Scientist: How can a small helical protein grip a site made largely of loops, where aromatic rings lie among acidic side chains? The target is an outer membrane protein beta-barrel domain-containing protein from Sorangium cellulosum.

Target sequence: MNHQAEANARRMALSVGLSGYFVPARFAVEDGVSLDLGAVARLRVSDTNRFEMGVELRGLFAPDADQFAIGVPLRLVMAVGSHVEMSVGITPGYHRIFFESPYFEGVGALGARFAWGIQFPIGSHLFVGFSPASFLVLGSNDVDTLVAYEPGLWVGTGLL

Starting 64-residue minibinder: SEREEIAAKLLKKLAKIVKSGKPELSEEALDIADEIDEILGPDSPDSKVAWAYIFFRMGVPKRQ

The predicted pose of the binder on its target:
Amino acid sequence: MNHQAEANARRMALSVGLSGYFVPARFAVEDGVSLDLGAVARLRVSDTNRFEMGVELRGLFAPDADQFAIGVPLRLVMAVGSHVEMSVGITPGYHRIFFESPYFEGVGALGARFAWGIQFPIGSHLFVGFSPASFLVLGSNDVDTLVAYEPGLWVGTGLL
Amino acid sequence: SEREEIAAKLLKKLAKIVKSGKPELSEEALDIADEIDEILGPDSPDSKVAWAYIFFRMGVPKRQ
């Protein structure tokens, strides 16, 4: 069985993942962790390539602040072999930031996550994957841009 | 405690300054955050939150 070919034939996918959220010290923002939920359409480009687009929801948790994010993953997925896929993508999104203080109102920010992924289709539907190279760029109020390193891992299933 | 009361006053003042949206007040905001650091320690939750708040609302990082 060519597991990659079966994955490329699915029309949709759902995923759940965990990501790090590692912020360089100069930003004075604490490190954290993210729970990521994804739902994408799979748009076949060729026998070995597809485009994915959809919705991603993230709960991001850190000691100083938590975030909720909604974004639009846009990624190209390419076969490396019958059992391995690689991806590159961008997820533009909106982040709502909640501070651990009764005095500070939350704030909205715009962001984009740039990510390279490696994915392993398992049979006709399941997959696992990880990203060693994923970066969030998050804009605050016009002066500085936060950049975070977000390595991650996920499991999911193709549908239809 | 008296220190926590002083810090609460500083946090309220910081919230007011940041809410005004005036970029010329960024120095005053940083001074308040430094004062909270001194009173409660830089590892305290309120100190960490204050720096994150200034960064996300004003775009100004902690001074070195």

Colleague: It has to cover greasy surfaces while accommodating nearby polar groups. All structures and binding outcomes here are computational estimates, and none has been measured. Each variant is made from the working design, the best so far, and replaces it only if predicted to be better.

Scientist: The binder's loop residue K62 rests against target A28. Is K to E at position 62 a help, a hindrance, or neither?

Colleague: A predicted hindrance. E62 touches target R26 and F27 and hydrogen-bonds to the R26 backbone, contacts that don't explain the setback.

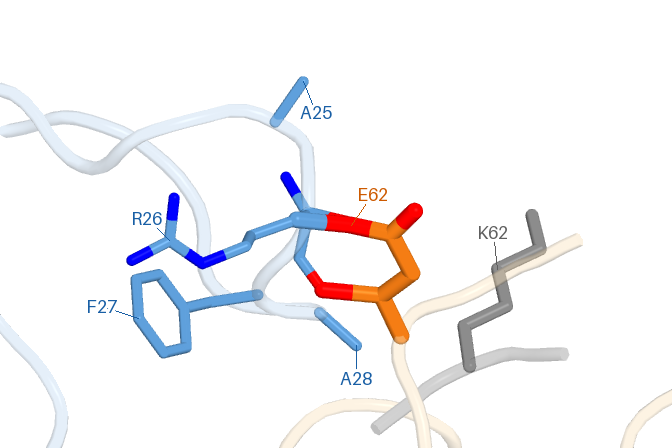
K to E at position 62 is shown near target R26, F27 and A28, with the old side chain gray, the new orange and target residues blue. These views use one predicted model apiece and draw its polar contacts as dashes; the description keeps to bonds found in a majority of the models.

Scientist: In binder helix 3, V49 contacts target D64, E100 and F104. How does V to S at position 49 change binding?

Colleague: It boosts predicted binding and is kept. Serine hydrogen-bonds to the target backbone at D64, E100 and S101, while binder D46 gains a hydrogen bond to S101. A small hydroxyl probably satisfies backbone groups that valine can only cover.

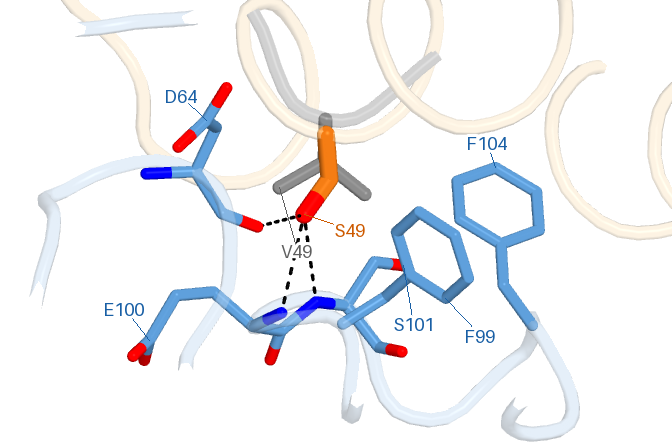
V to S at position 49 appears among target D64, E100, S101 and F104.

Scientist: Binder A15, in helix 1, touches target F104; binder K48 touches target D64 and salt-bridges E30. With A to S at position 15 and K to L at position 48, is the binder less sticky?

Colleague: No, it is predicted to be stickier, and both carry forward. S15 adds a hydrogen bond to the target's Y103 backbone, while L48 trades the salt bridge for packing against target E30, P63 and D64. Either could supply the gain.

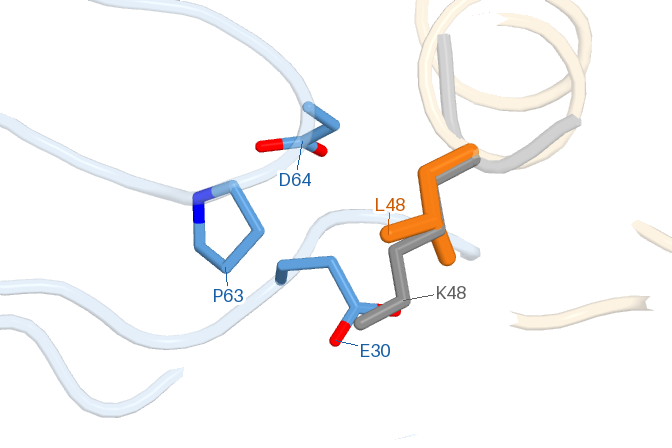
K to L at position 48 is shown beside target E30, P63 and D64.

Scientist: That leucine lies along target E30, P63 and D64, and binder L14 meets target F104. What is your verdict on L to M at position 14 with L to E at position 48?

Colleague: A large predicted hindrance. M14 still meets F104, but E48 brings negative charge close to E30. Repulsion is plausible, though neither substitution is isolated.

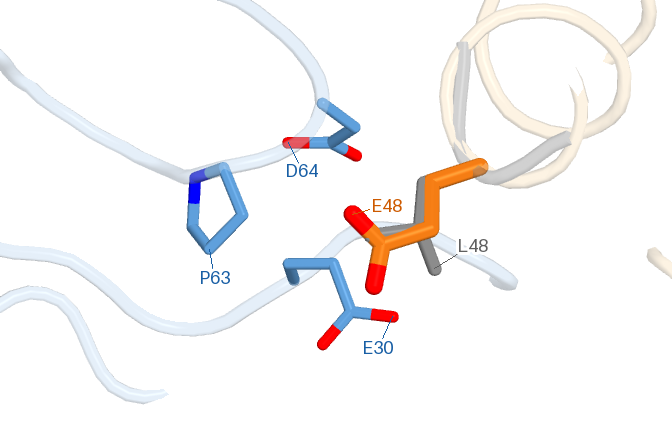
L to E at position 48 faces target E30, P63 and D64.

Scientist: In helix 1, A8 grazes target Y103. What does A to K at position 8 do?

Colleague: It leaves predicted binding about as is. Lysine also only brushes the ring, so its extra length apparently adds little.

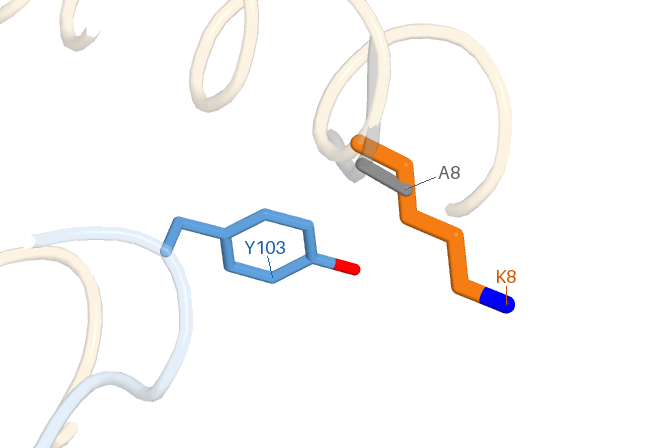
A to K at position 8 is drawn with target Y103.

Scientist: P45, in helix 3, scarcely reaches target P63 and E100. Does P to A at position 45 loosen the grip?

Colleague: No, the expected grip is similar. Alanine's contacts are just as marginal, suggesting that proline's ring is dispensable here.

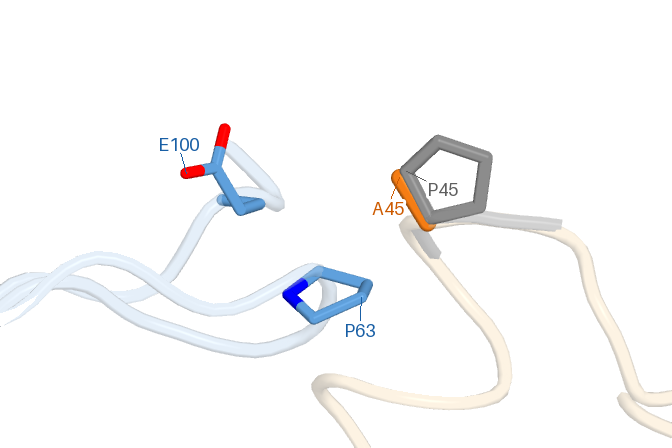
P to A at position 45 appears near target P63 and E100.

Scientist: F55, in helix 3, nestles against target F27, V29, D144 and L146. Does F to Y at position 55 help or hinder?

Colleague: Neither, really, in the prediction. Tyrosine keeps only F27, and binder F56 loses target L138. Perhaps an aromatic ring against F27 is enough.

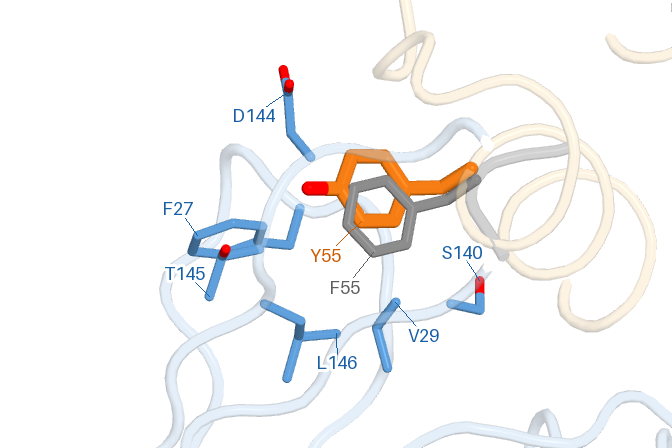
F to Y at position 55 is shown with target F27, V29, D144 and L146.

Scientist: Binder S49 bonds to the target backbone at D64, E100 and S101. How does S to V at position 49 affect binding?

Colleague: It erodes computed binding, so serine stays. Valine touches target F99, E100, S101 and F104, but those hydrogen bonds vanish, as does binder D46's bond to S101. This supports a role for the hydroxyl.

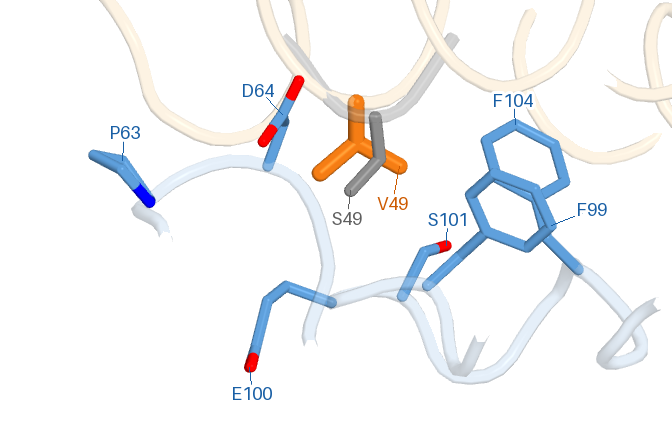
S to V at position 49 sits among target D64, F99, E100, S101 and F104.

Scientist: Y53, in helix 3, leans on target F99 and F104. Is the binder less sticky with Y to F at position 53?

Colleague: No, about equally sticky as modelled. Phenylalanine meets the same rings, although binder F56 loses target L138. This hydroxyl seems unnecessary.

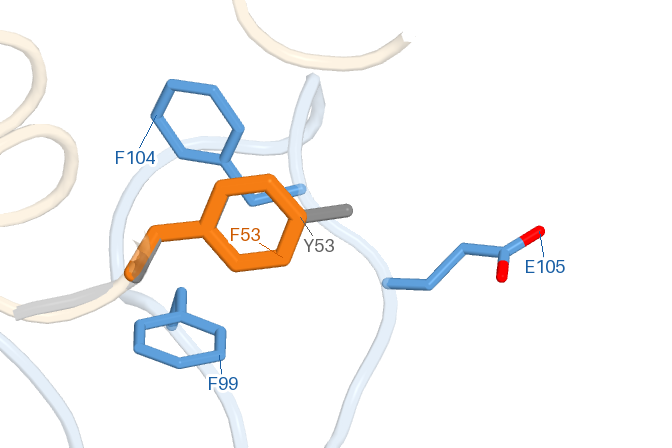
Y to F at position 53 is drawn beside target F99 and F104.

Scientist: The binder's loop residue P61 skims target R26 and D144. Your verdict on P to R at position 61?

Colleague: Neither help nor hindrance is predicted. Arginine contacts target R26 and F27 and salt-bridges D144, but R26's like charge may cancel the benefit.

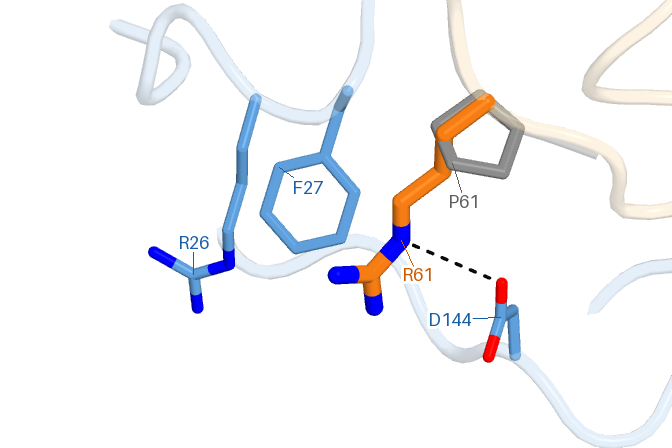
P to R at position 61 appears with target R26, F27 and D144.

Scientist: Binder K19 salt-bridges target E105, and binder D46 hydrogen-bonds to target S101. What follows from K to H at position 19 with D to I at position 46?

Colleague: Predicted binding weakens. H19 hydrogen-bonds to E105, but I46 only grazes target E100, and S101 loses its bonds to binder positions 46 and 49. That broken network may be responsible, though the histidine could contribute.

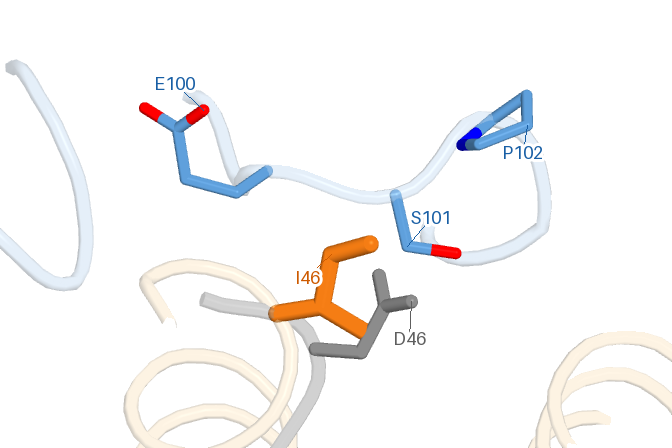
D to I at position 46 is shown near target E100, S101 and P102.

Scientist: F56, in helix 3, covers target V29, I97, F99, L138 and L146; binder loop residue G59 hardly reaches target V143 and D144. Do F to T at position 56 and G to L at position 59 reduce stickiness?

Colleague: Yes, greatly, by prediction. T56 retains only F99, L59 finds no lasting contact, and binder F55 loses L146. Uncovering the hydrophobic patch is the likely cost, although replacing a flexible glycine may also matter.

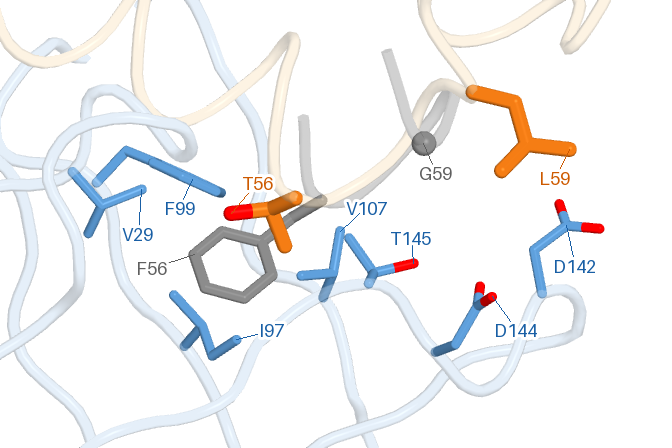
F to T at position 56 and G to L at position 59 appear with target V29, I97, F99 and D144.

Scientist: V18, in helix 1, has no stable target contact. Is V to A at position 18 a help or a hindrance?

Colleague: A predicted help, and it joins the working design. Alanine has no stable contact either, though binder D46 now also nestles against target S101. The helices may settle differently, but the contacts offer no clear explanation.

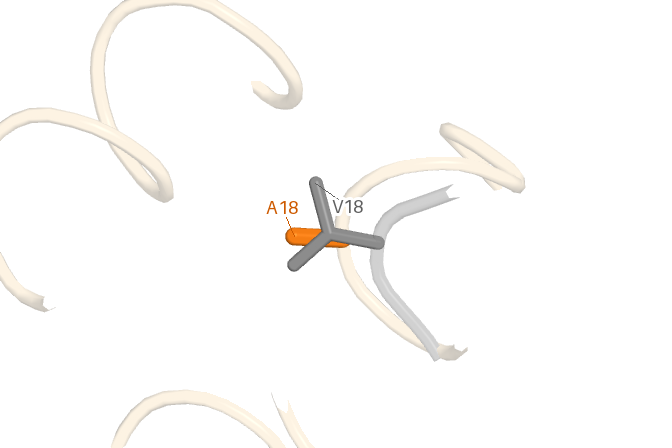
V to A at position 18 is shown with no target residue close enough to draw.

Scientist: Binder A52 touches target D64 and F99, and its neighbor Y53 touches target F99 and F104. How do A to Q at position 52 and Y to F at position 53 change binding?

Colleague: They sharply erode predicted binding. Q52 hydrogen-bonds to D64 and reaches target V29, which binder F56 loses; F53 adds target V107. Since phenylalanine alone is neutral in an earlier working design, crowding by glutamine seems likelier.

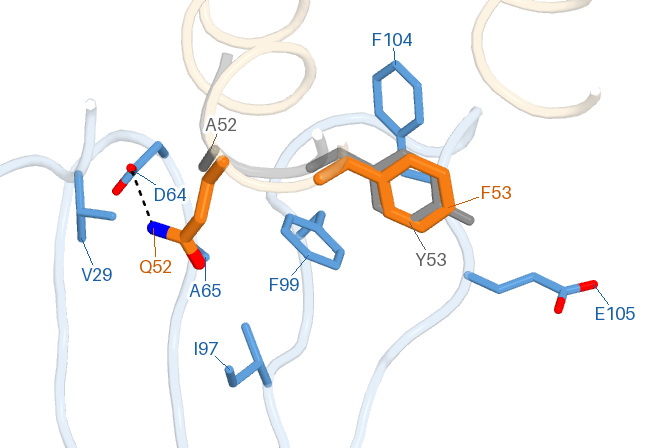
A to Q at position 52 and Y to F at position 53 face target V29, D64, F99 and F104.

Scientist: Binder L11 lies against target Y103 and F104, while binder S15 bonds to the Y103 backbone. Is the grip weaker with L to I at position 11 and S to A at position 15?

Colleague: Yes, far weaker as computed. Both new residues touch Y103 and F104, but the hydrogen bond disappears. Its loss, isoleucine's different branching, or both could be responsible.

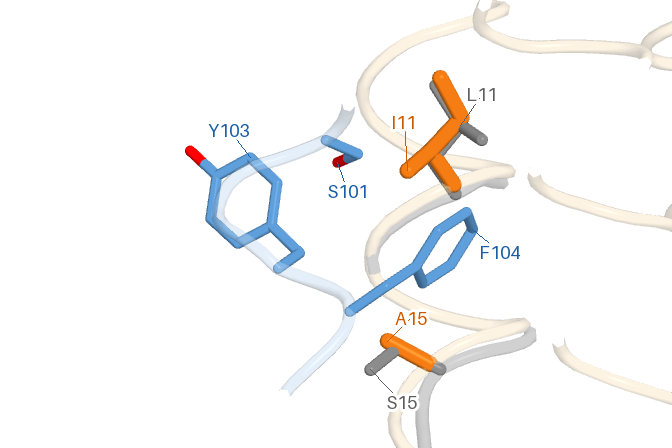
L to I at position 11 and S to A at position 15 appear beside target S101, Y103 and F104.

Scientist: Binder F55 now contacts target F27, D144 and L146. How do you judge F to K at position 55?

Colleague: A predicted hindrance. Lysine instead meets target A28 and hydrogen-bonds to its backbone, while binder L48 loses its packing. As tyrosine is tolerated, this position probably prefers a ring.

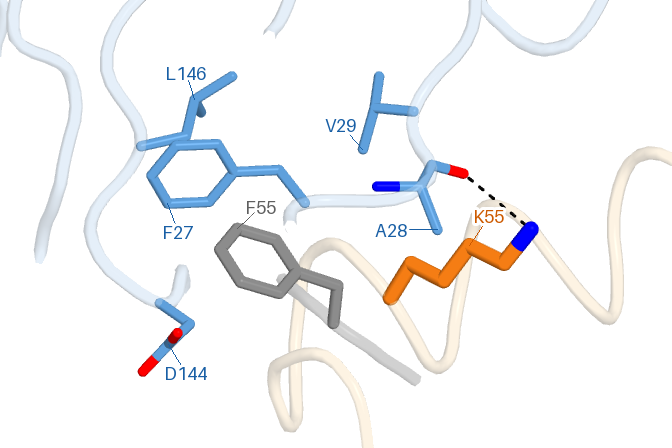
F to K at position 55 is drawn with target F27, A28, D144 and L146.

Scientist: Binder Y53 still rests on target F99 and F104. What is the effect of Y to I at position 53?

Colleague: It lowers expected binding. Isoleucine touches the same residues, but presumably fits their rings less well than a flat aromatic side chain.

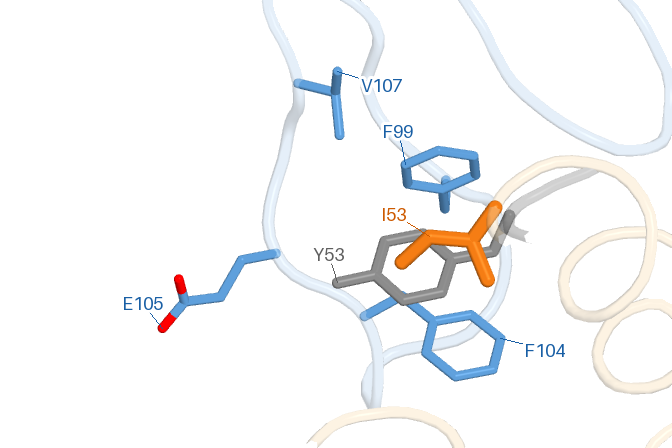
Y to I at position 53 is shown near target F99, F104 and V107.

Scientist: Binder K62 now just brushes target A28. Does Q in its place, K to Q at position 62, make the binder less sticky?

Colleague: No, predicted stickiness is similar. Glutamine has no persistent contact, and binder W51 picks up A28. The positive charge appears dispensable.

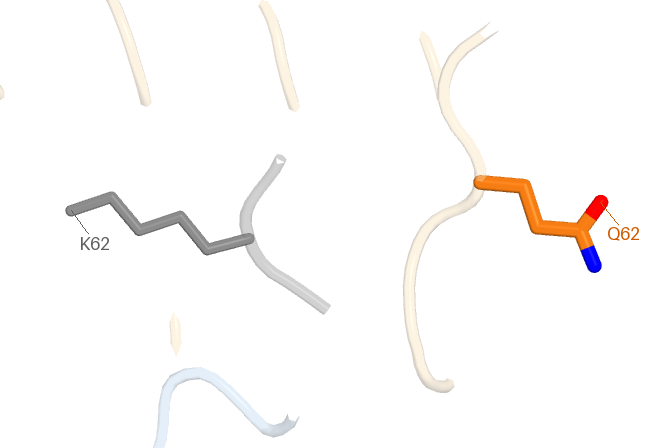
K to Q at position 62 is shown with the old binder laid onto the new pose and no target residue close enough to draw.

Scientist: Binder K12 contacts target Y103, and binder D46 hydrogen-bonds to target S101. Do K to M at position 12 and D to F at position 46 help or hinder?

Colleague: They are predicted to hinder greatly. M12 keeps Y103 and F46 touches target E100 and S101, but S101 again loses its bonds to binder positions 46 and 49. That points toward the aspartate, though no variant isolates it.

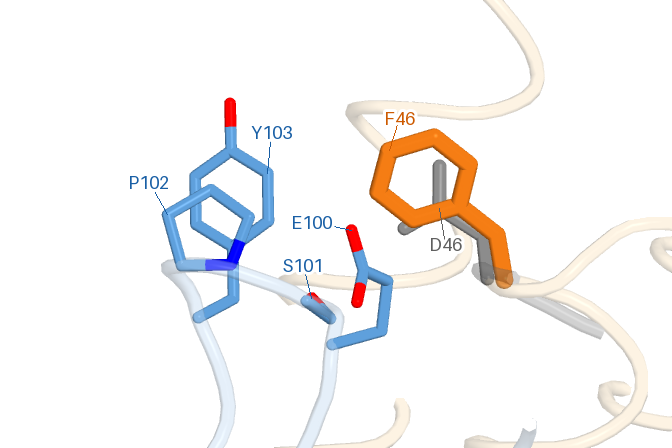
D to F at position 46 appears near target E100, S101 and Y103.

Scientist: Which design comes out best overall?

Colleague: The one carrying A to S at position 15, V to A at position 18, K to L at position 48 and V to S at position 49. It is predicted to bind far better than the start, with a confidently modelled interface.

Its sequence: SEREEIAAKLLKKLSKIAKSGKPELSEEALDIADEIDEILGPDSPDSLSAWAYIFFRMGVPKRQ

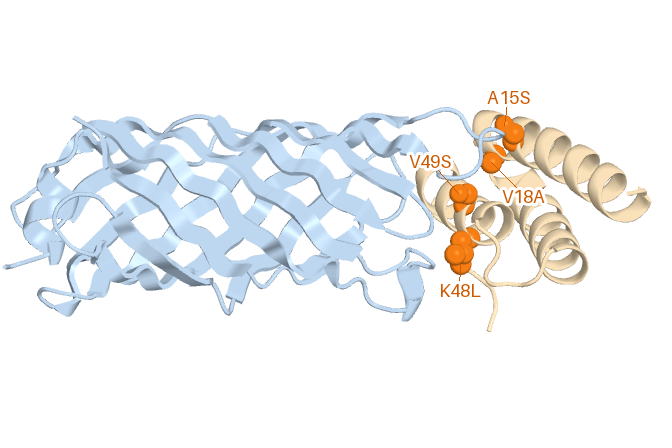
The final complex shows the target in pale blue and the binder in pale orange, with side chains that differ from the start as orange spheres.

Scientist: So what does this target want from a binder?

Colleague: The predictions favor hydrophobic cover flanked by small hydrogen-bonding groups. On the binder, that means aromatics at 53, against target F99 and F104, and at 55, against target F27. It probably also means F56 over target V29, I97, F99 and L146, and binder L11 against target Y103 and F104.

Binder S49, bonding to the target's loop backbone, has the clearest support, and alanine is preferred to valine at 18. Paired substitutions suggest keeping binder S15 and D46 for their hydrogen bonds, leucine at 48 and a small residue at 52. The predictions disfavor glutamate at 62 and, less certainly, negative charge at 48 or greasy bulk at 46. Extra contacts alone do not promise a better design.